# An antibody Fv against a small protein, mutation by mutation

The target is a putative small protein, and the sequence used here may be just one domain of it.

Target sequence: MDINRNLSKEPESLFYYQPGDLVILKHAELNSPIMLVQEKVTRQFKQGGKICDMFKGMKCIWFDKNNVLQEAIFSTKDLQLYK

The site combines strand residues, including the target's L22, L36, Q38, I61, F63 and L69, with loop residues such as Q18, P19, I34, K65 and Y82. The binder is an antibody Fv, numbered sequentially along each chain. Its residues are labelled VH or VL, and unlabelled residues belong to the target.

Starting design: VH: QVQLPESGPRLVKPSETLSLTCSVSGESISNSKFLYTWIRQHPGKGLEWIGNIYYSGSTNYSPSLKTRLTISIDTSKNQFYLRLNSATAADTAVYYCARAFSQKLRRGSTIYIVGVWGQGTTVTVSS VL: DIVMTQSPLSLPVTPGEPASISCRSSQSLRLSPSLNNLDWYLQKPGQSPQLLIYLAFIRVSGVPDRFSGSGSGTYFTLKISRVEAEDVGVYYCMQGAQYPWTFGQGTKVEIK

The predicted pose of the binder on its target:
Amino acid sequence: MDINRNLSKEPESLFYYQPGDLVILKHAELNSPIMLVQEKVTRQFKQGGKICDMFKGMKCIWFDKNNVLQEAIFSTKDLQLYK
Amino acid sequence: QVQLPESGPRLVKPSETLSLTCSVSGESISNSKFLYTWIRQHPGKGLEWIGNIYYSGSTNYSPSLKTRLTISIDTSKNQFYLRLNSATAADTAVYYCARAFSQKLRRGSTIYIVGVWGQGTTVTVSS
Amino acid sequence: DIVMTQSPLSLPVTPGEPASISCRSSQSLRLSPSLNNLDWYLQKPGQSPQLLIYLAFIRVSGVPDRFSGSGSGTYFTLKISRVEAEDVGVYYCMQGAQYPWTFGQGTKVEIK
């Protein structure tokens, strides 16, 4: 749980997936591909004269039927581990 | 859509150098997550990985071909190349260029997935 | 080098029946608890190979669900629940777990 902490305050989760984790979208009715977590995505911004990090999501990848690498960024709330 | 057409002479005489070009279209080859790769298929046999190259010029070669093999890249032309010296009849094959995805894992291992293949070009080594 | 051994090498099938192809590696292909760098390719007649399943079990998007991959460590299986005419070709397993990358010998699937 704690090994994946964000460097800045996160509104909803203290857990981040790791590079190499396999994940799907939580709601299976969305017909989710099985995705490989590539990296955590953050953006810097200024607040009160200091630089802060804002978590944007987990970048995940998969391959489509044309052997094309696909990628998208998802919030950790929308993901679950695929076992 | 990424395409990887192969080009070069289809006939090579024994002892000469086999030289092929892969012209990447639909994306820039200046991308750290991909390896540009040569794979061949000998008549009546399976697939053999030859080697690959990052856009930085860093290479990995099959040990069985390493002493005769050079893979190079020209990012300004969006091309990568195969040179195999001292060709023999055993080098007769269909040659594919391909693009492999690479991703480092947390513990230092890397996964590799060959996702995009060219159409292949037949090279015959014969007098 | 990791030796990849496929079985069978020739697989004649009747349309609508299941097919199963195994791939054994001389060393473990596991890179993490859930990841095995074992991929499956189909080479249809006259075409270049195409990625079908990656990381042992993940279908490329759009690959029919009659294809399934399973296994871990040193033994892997590709199954086709009901073979169709478009499934003919040569199936290869490949390991990308260590250099040099190596392929199985191929399994030719054909309609009998």

At the start, CDR-H1 meets L69 and E71, CDR-H3 covers L36, Q38, I61 and F63, and the light chain spans L22, I34, F63 to K65 and Y82. Every structure and binding outcome here is a computed estimate, and none has been measured. Each design is made from, and compared with, the best so far, called the incumbent.

## 1. VL F57R+I58R

VL F57R+I58R ranks far worse than the starting design. In CDR-L2, VL F57 rests against L22 and Y82, and VL I58 against L22 and I34. With two arginines, no reliable pose emerges. Charged side chains probably suit this nonpolar patch poorly, though either could be responsible.

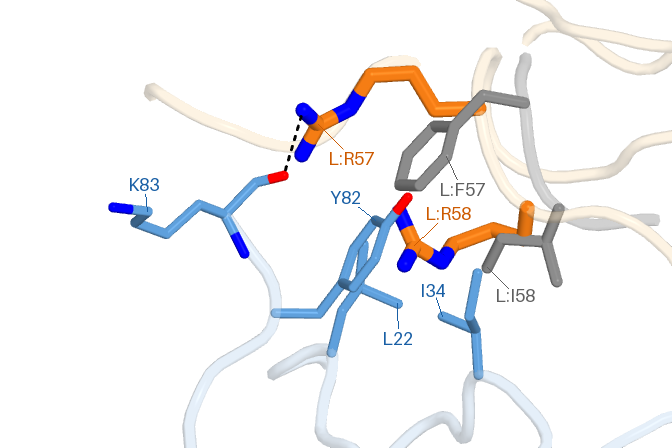
VL F57R+I58R beside the target's L22, I34, Y82 and K83, with old side chains gray, new ones orange and target residues blue. These views use one predicted model apiece and draw its polar contacts as dashes; only those that persist from model to model count as bonds in the text.

## 2. VH K104L + VL I58L

This pair ranks far lower, and the complex cannot be modelled with confidence. VH K104 in CDR-H3 only grazes P19, whereas VL I58 sits firmly on L22 and I34. Leucine keeps the size and hydrophobicity of isoleucine but moves its branch, so shape may matter there. The lost lysine could also contribute.

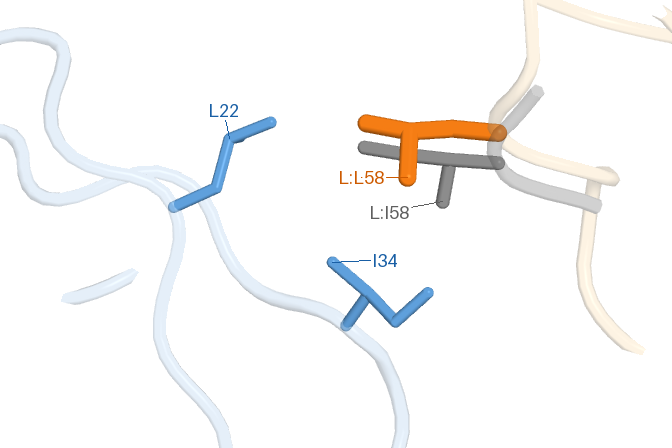
VL I58L near the target's L22 and I34.

## 3. VL Y54M+V60Y

With VL Y54M+V60Y, the design ranks worse. The framework residue VL Y54 lies against F63 and hydrogen-bonds to its backbone, while VL V60 in CDR-L2 touches F63, D64 and K65. The new pose is uncertain. Methionine gives up the ring and hydroxyl, and tyrosine may crowd the valine's space, but the effects cannot be separated.

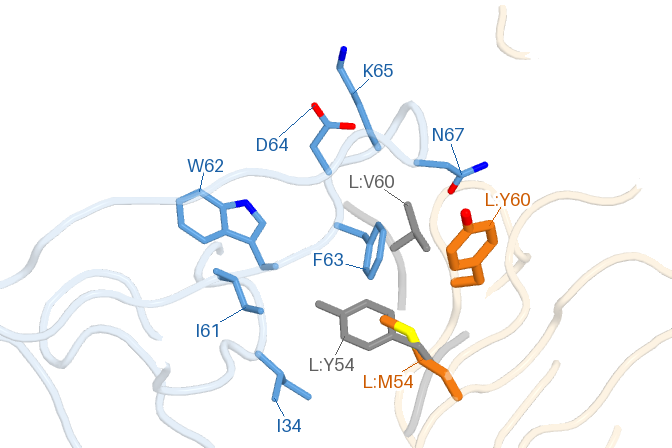
VL Y54M+V60Y near the target's W62, F63, D64 and K65.

## 4. VL Y54E

VL Y54E alone ranks far worse. The tyrosine's contacts with F63 give way to a complex with no dependable arrangement. A likely reason is the cost of burying a carboxylate against a phenyl ring.

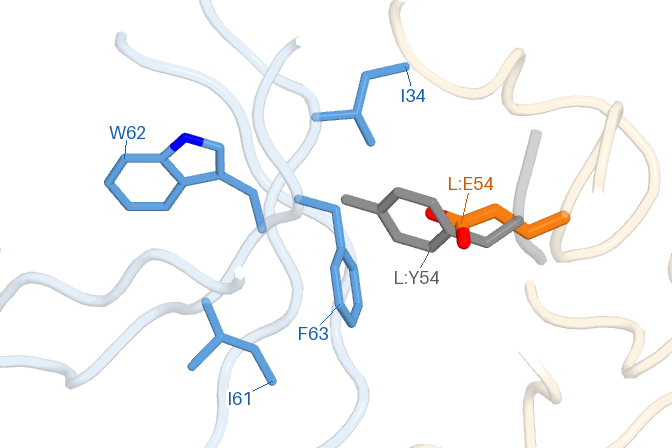
VL Y54E beside the target's I34, I61, W62 and F63.

## 5. VH K104A + VL I58F

The combination ranks far lower than the incumbent, again without a trustworthy pose. Alanine removes a lysine that just brushes P19, and phenylalanine brings a broad ring to the isoleucine's place on L22 and I34. Arginine, leucine and phenylalanine at VL 58 all accompany large drops, suggesting a close fit for isoleucine, although each comes with a second mutation.

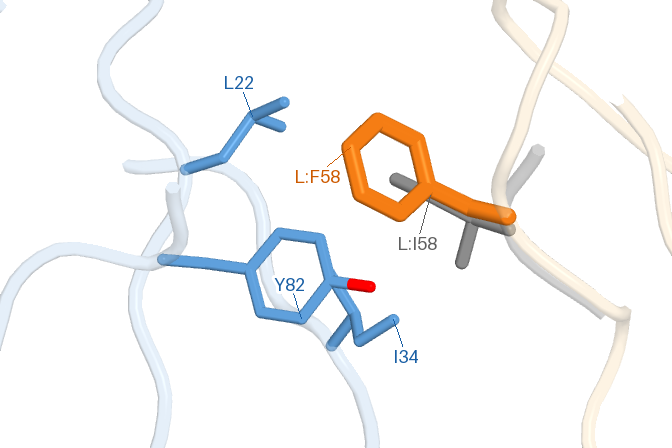
VL I58F near the target's L22, I34 and Y82.

## 6. VH R106D+I113G

These two CDR-H3 mutations rank worse and leave the binding mode unresolved. VH R106 lightly touches Q18 and P19, and VH I113 leans on F63. Glycine removes that nonpolar side chain and may loosen the loop, which is a plausible cause, but the charge reversal could matter too.

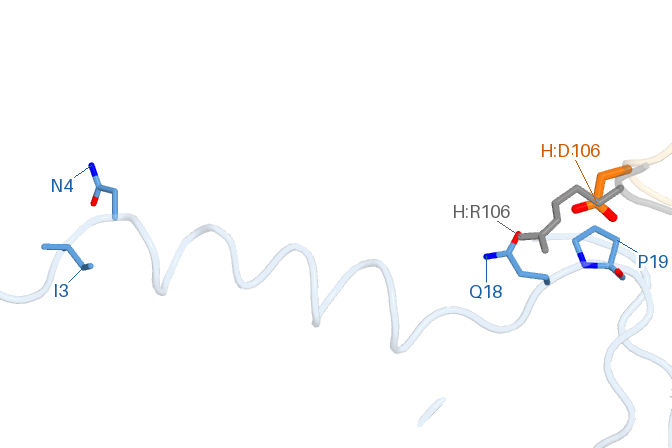
VH R106D near the target's Q18 and P19.

## 7. VH Y54D + VL N36S

VH Y54D with VL N36S ranks far better and becomes the incumbent. Neither position, in CDR-H2 and CDR-L1 respectively, contacts the target steadily before or after. Elsewhere, VH V116 gains a contact with V68 and VH F101 loses one with F63. An indirect effect on the loops is possible, but the contacts neither explain the gain nor show which mutation supplies it.

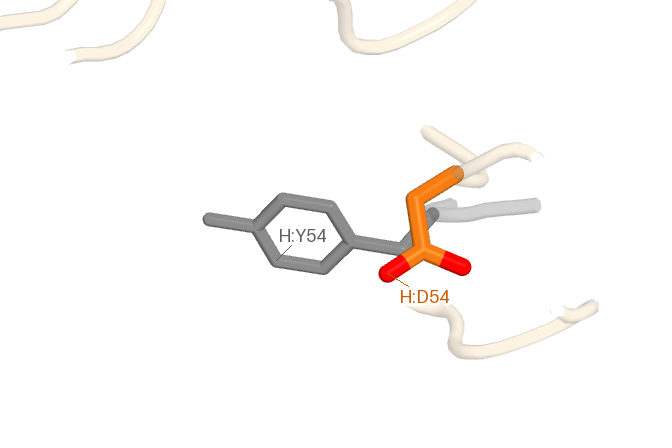
VH Y54D, with no target residue close enough to be drawn.

## 8. VH Q103M

VH Q103M ranks higher and is carried forward. The CDR-H3 glutamine lies on L36 and Q38 and hydrogen-bonds to the backbone of V37. Methionine keeps both side-chain contacts and gives up the bond. A flexible nonpolar chain apparently suits the surface beside L36 better than an amide, which must shed water to sit there.

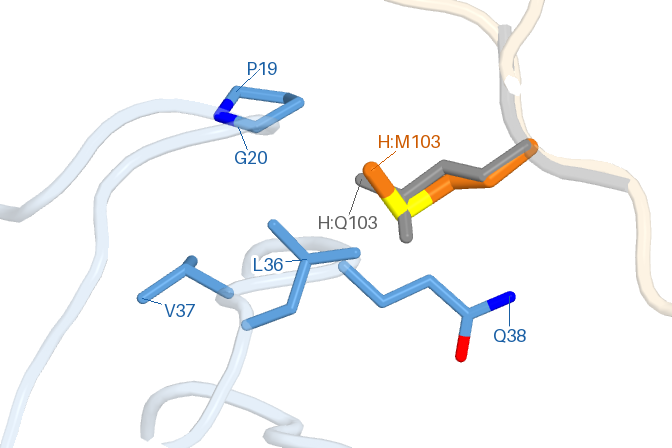
VH Q103M among the target's P19, L36, V37 and Q38.

## 9. VL L31V

The ranking is about the same for VL L31V, so the incumbent stays. Neither leucine nor valine at this CDR-L1 position holds a steady contact with the target, consistent with the lack of effect.

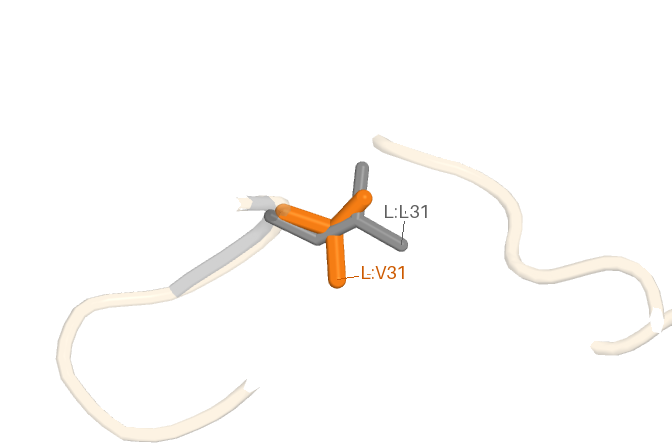
VL L31V, with no target residue within drawing range.

## 10. VH K33A+V114I

This design ranks level with the incumbent and is not kept. VH K33 in CDR-H1 rests on L69 and forms a salt bridge with E71, while alanine merely skims Q38. VH 114 makes no lasting target contact as either residue. A new salt bridge joins VH R106 to D21, so the original one is either dispensable or compensated.

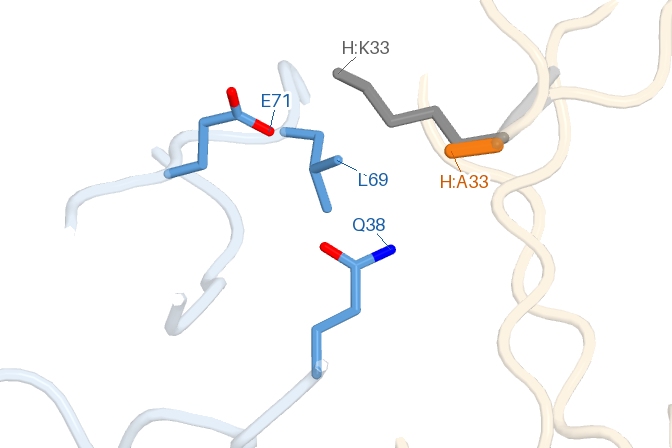
VH K33A near the target's Q38, L69 and E71.

## 11. VH F34L+R106S

VH F34L+R106S leaves the ranking essentially unchanged and is set aside. In CDR-H1, leucine only just reaches L69, which the phenylalanine covers, and VH K33 loses its contacts with L69 and E71. At VH 106, the arginine's contact with Q18 is replaced by a backbone-to-backbone hydrogen bond with P19. This edge of the interface seems able to trade one contact for another.

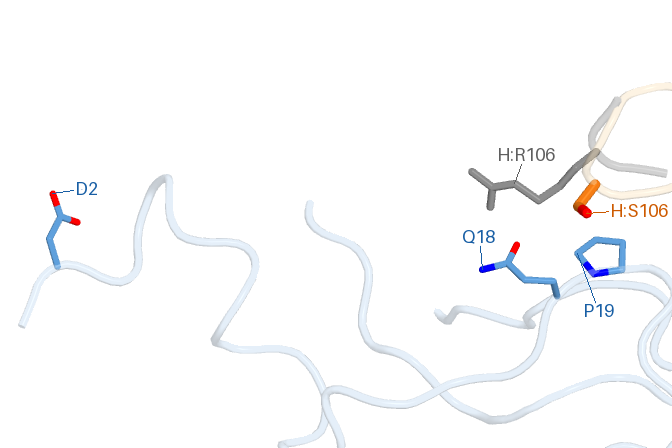
VH R106S near the target's D2, Q18 and P19.

## 12. VL Y54N+S61H

The design with VL Y54N+S61H ranks far worse, and its pose is unreliable. In the incumbent, VL Y54 still lies on F63, now without its hydrogen bond. VL S61 in CDR-L2 hydrogen-bonds to the backbone of F63 and K65 and touches D64. Asparagine puts a polar group by F63, and histidine may be too bulky for the close backbone pairing. Either could explain the drop.

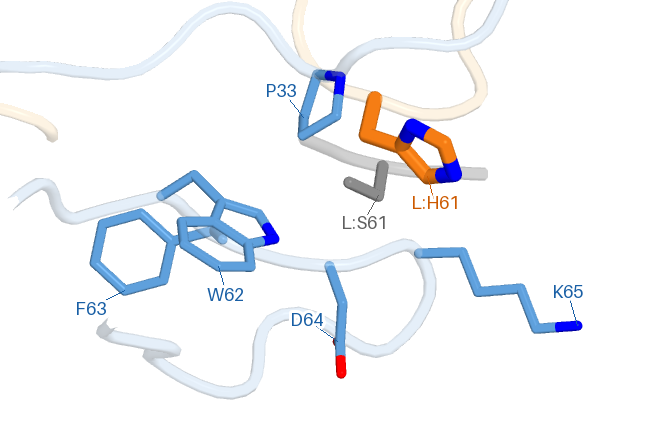
VL S61H beside the target's F63, D64 and K65.

## 13. VH N31S

VH N31S ranks about even with the incumbent, which is retained. One small polar residue replaces another in CDR-H1, and neither engages the target consistently.

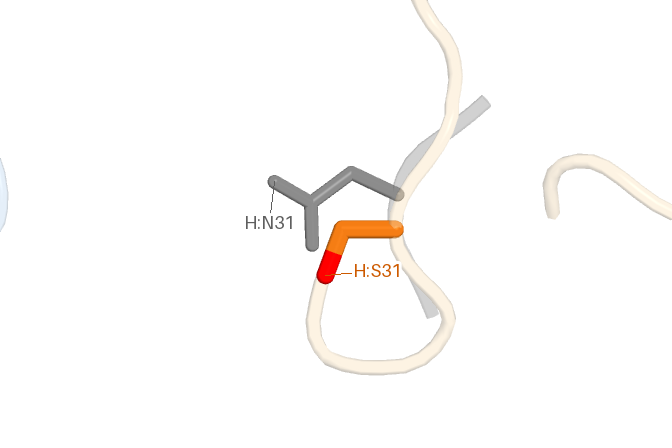
VH N31S, with no target residue near enough to show.

## 14. VH R106Q + VL Y54L

Together these rank much like the incumbent and are not adopted. Glutamine keeps the arginine's contact with Q18, and leucine keeps the tyrosine's contact with F63. In this background, VL 54 evidently needs neither a ring nor a hydroxyl. Nonpolar contact may be enough, in which case the earlier drop with methionine could reflect its shape or the accompanying VL V60Y.

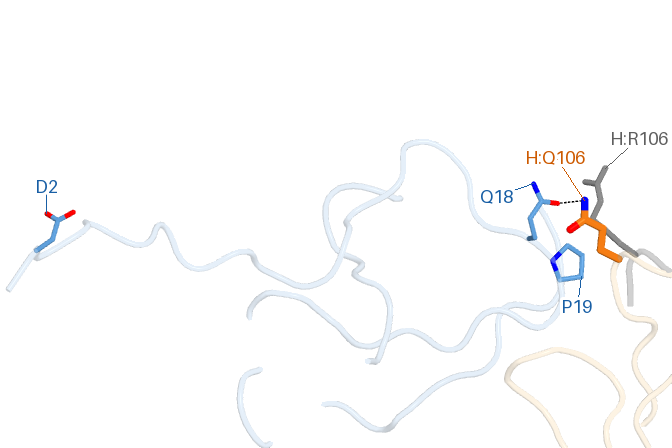
VH R106Q near the target's D2, Q18 and P19.

## 15. VH K33S + VL S34R

VH K33S with VL S34R ranks better and takes over as incumbent. Serine exchanges the lysine's contacts with L69 and E71 for a hydrogen bond to Q38. In CDR-L1, where VL S34 has no steady contact, the longer arginine reaches the backbone of Y82 and hydrogen-bonds to it. VH R106 also gains a backbone bond with P19, while VL I58 leaves L22. The new polar contacts plausibly help, but neither mutation is tested alone.

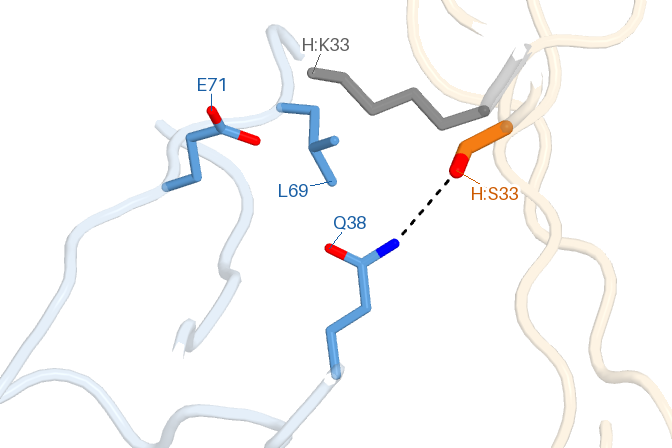
VH K33S near the target's Q38, L69 and E71.

## 16. VH R106K+I113Y

This pair ranks far lower, so the incumbent stands. Lysine touches P19 but lacks the arginine's contact with Q18 and its backbone bond. Tyrosine still meets F63, and VL I58 regains L22. However, three other CDR-H3 contacts disappear: VH F101 with Q38, VH M103 with P19 and VH V116 with V68. Since serine and glutamine appear tolerated at VH 106, the bulky tyrosine displacing the loop is the likelier cause, though it is not isolated.

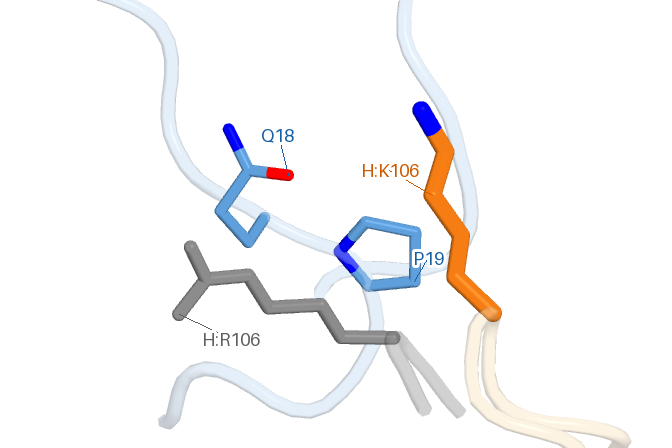
VH R106K near the target's Q18 and P19.

## What the target wants from a binder

Design 15 is the best overall. It carries VH K33S+Y54D+Q103M and VL S34R+N36S, ranks far better than the start and has a confidently predicted interface.

Final design: VH: QVQLPESGPRLVKPSETLSLTCSVSGESISNSSFLYTWIRQHPGKGLEWIGNIDYSGSTNYSPSLKTRLTISIDTSKNQFYLRLNSATAADTAVYYCARAFSMKLRRGSTIYIVGVWGQGTTVTVSS VL: DIVMTQSPLSLPVTPGEPASISCRSSQSLRLSPRLSNLDWYLQKPGQSPQLLIYLAFIRVSGVPDRFSGSGSGTYFTLKISRVEAEDVGVYYCMQGAQYPWTFGQGTKVEIK

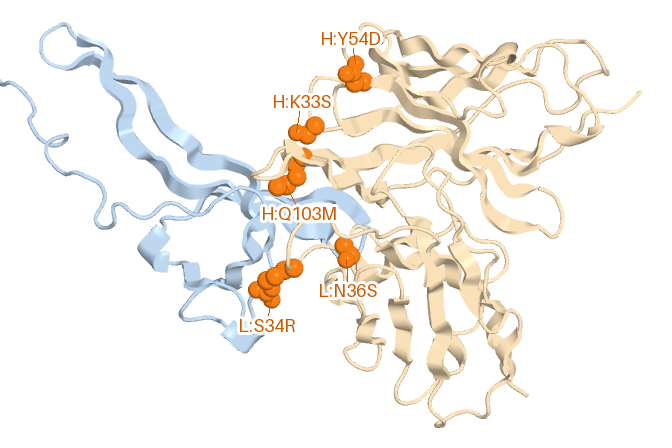
The final complex, with the target pale blue, the binder pale orange and side chains that differ from the start as orange spheres.

The predictions favor nonpolar cover for the target's hydrophobic strands. F63 is surrounded by VH I113 and VL L51, Y54 and V60, with leucine an apparent alternative at VL 54. VH F101 covers I61 and L69, VL F57 meets L22 and Y82, and VL I58 rests on I34. Beside L36 and Q38, methionine at VH 103 is preferred to glutamine, the one gain traced to a single mutation.

Around this core, the favored design uses serine at VL 61 against the backbone of F63 and K65, serine at VH 33 to bond with Q38, and arginine at VL 34 to reach the backbone of Y82. VH Y54D and VL N36S are best kept together, although their predicted benefit is unexplained. The salt bridge to E71 appears expendable.

The clearest thing to avoid is a negative charge at VL 54, beside F63. Paired mutations also argue, less directly, against charge at VL 57, replacement of VL I58, added bulk at VL 60 or 61, and either glycine or tyrosine at VH 113.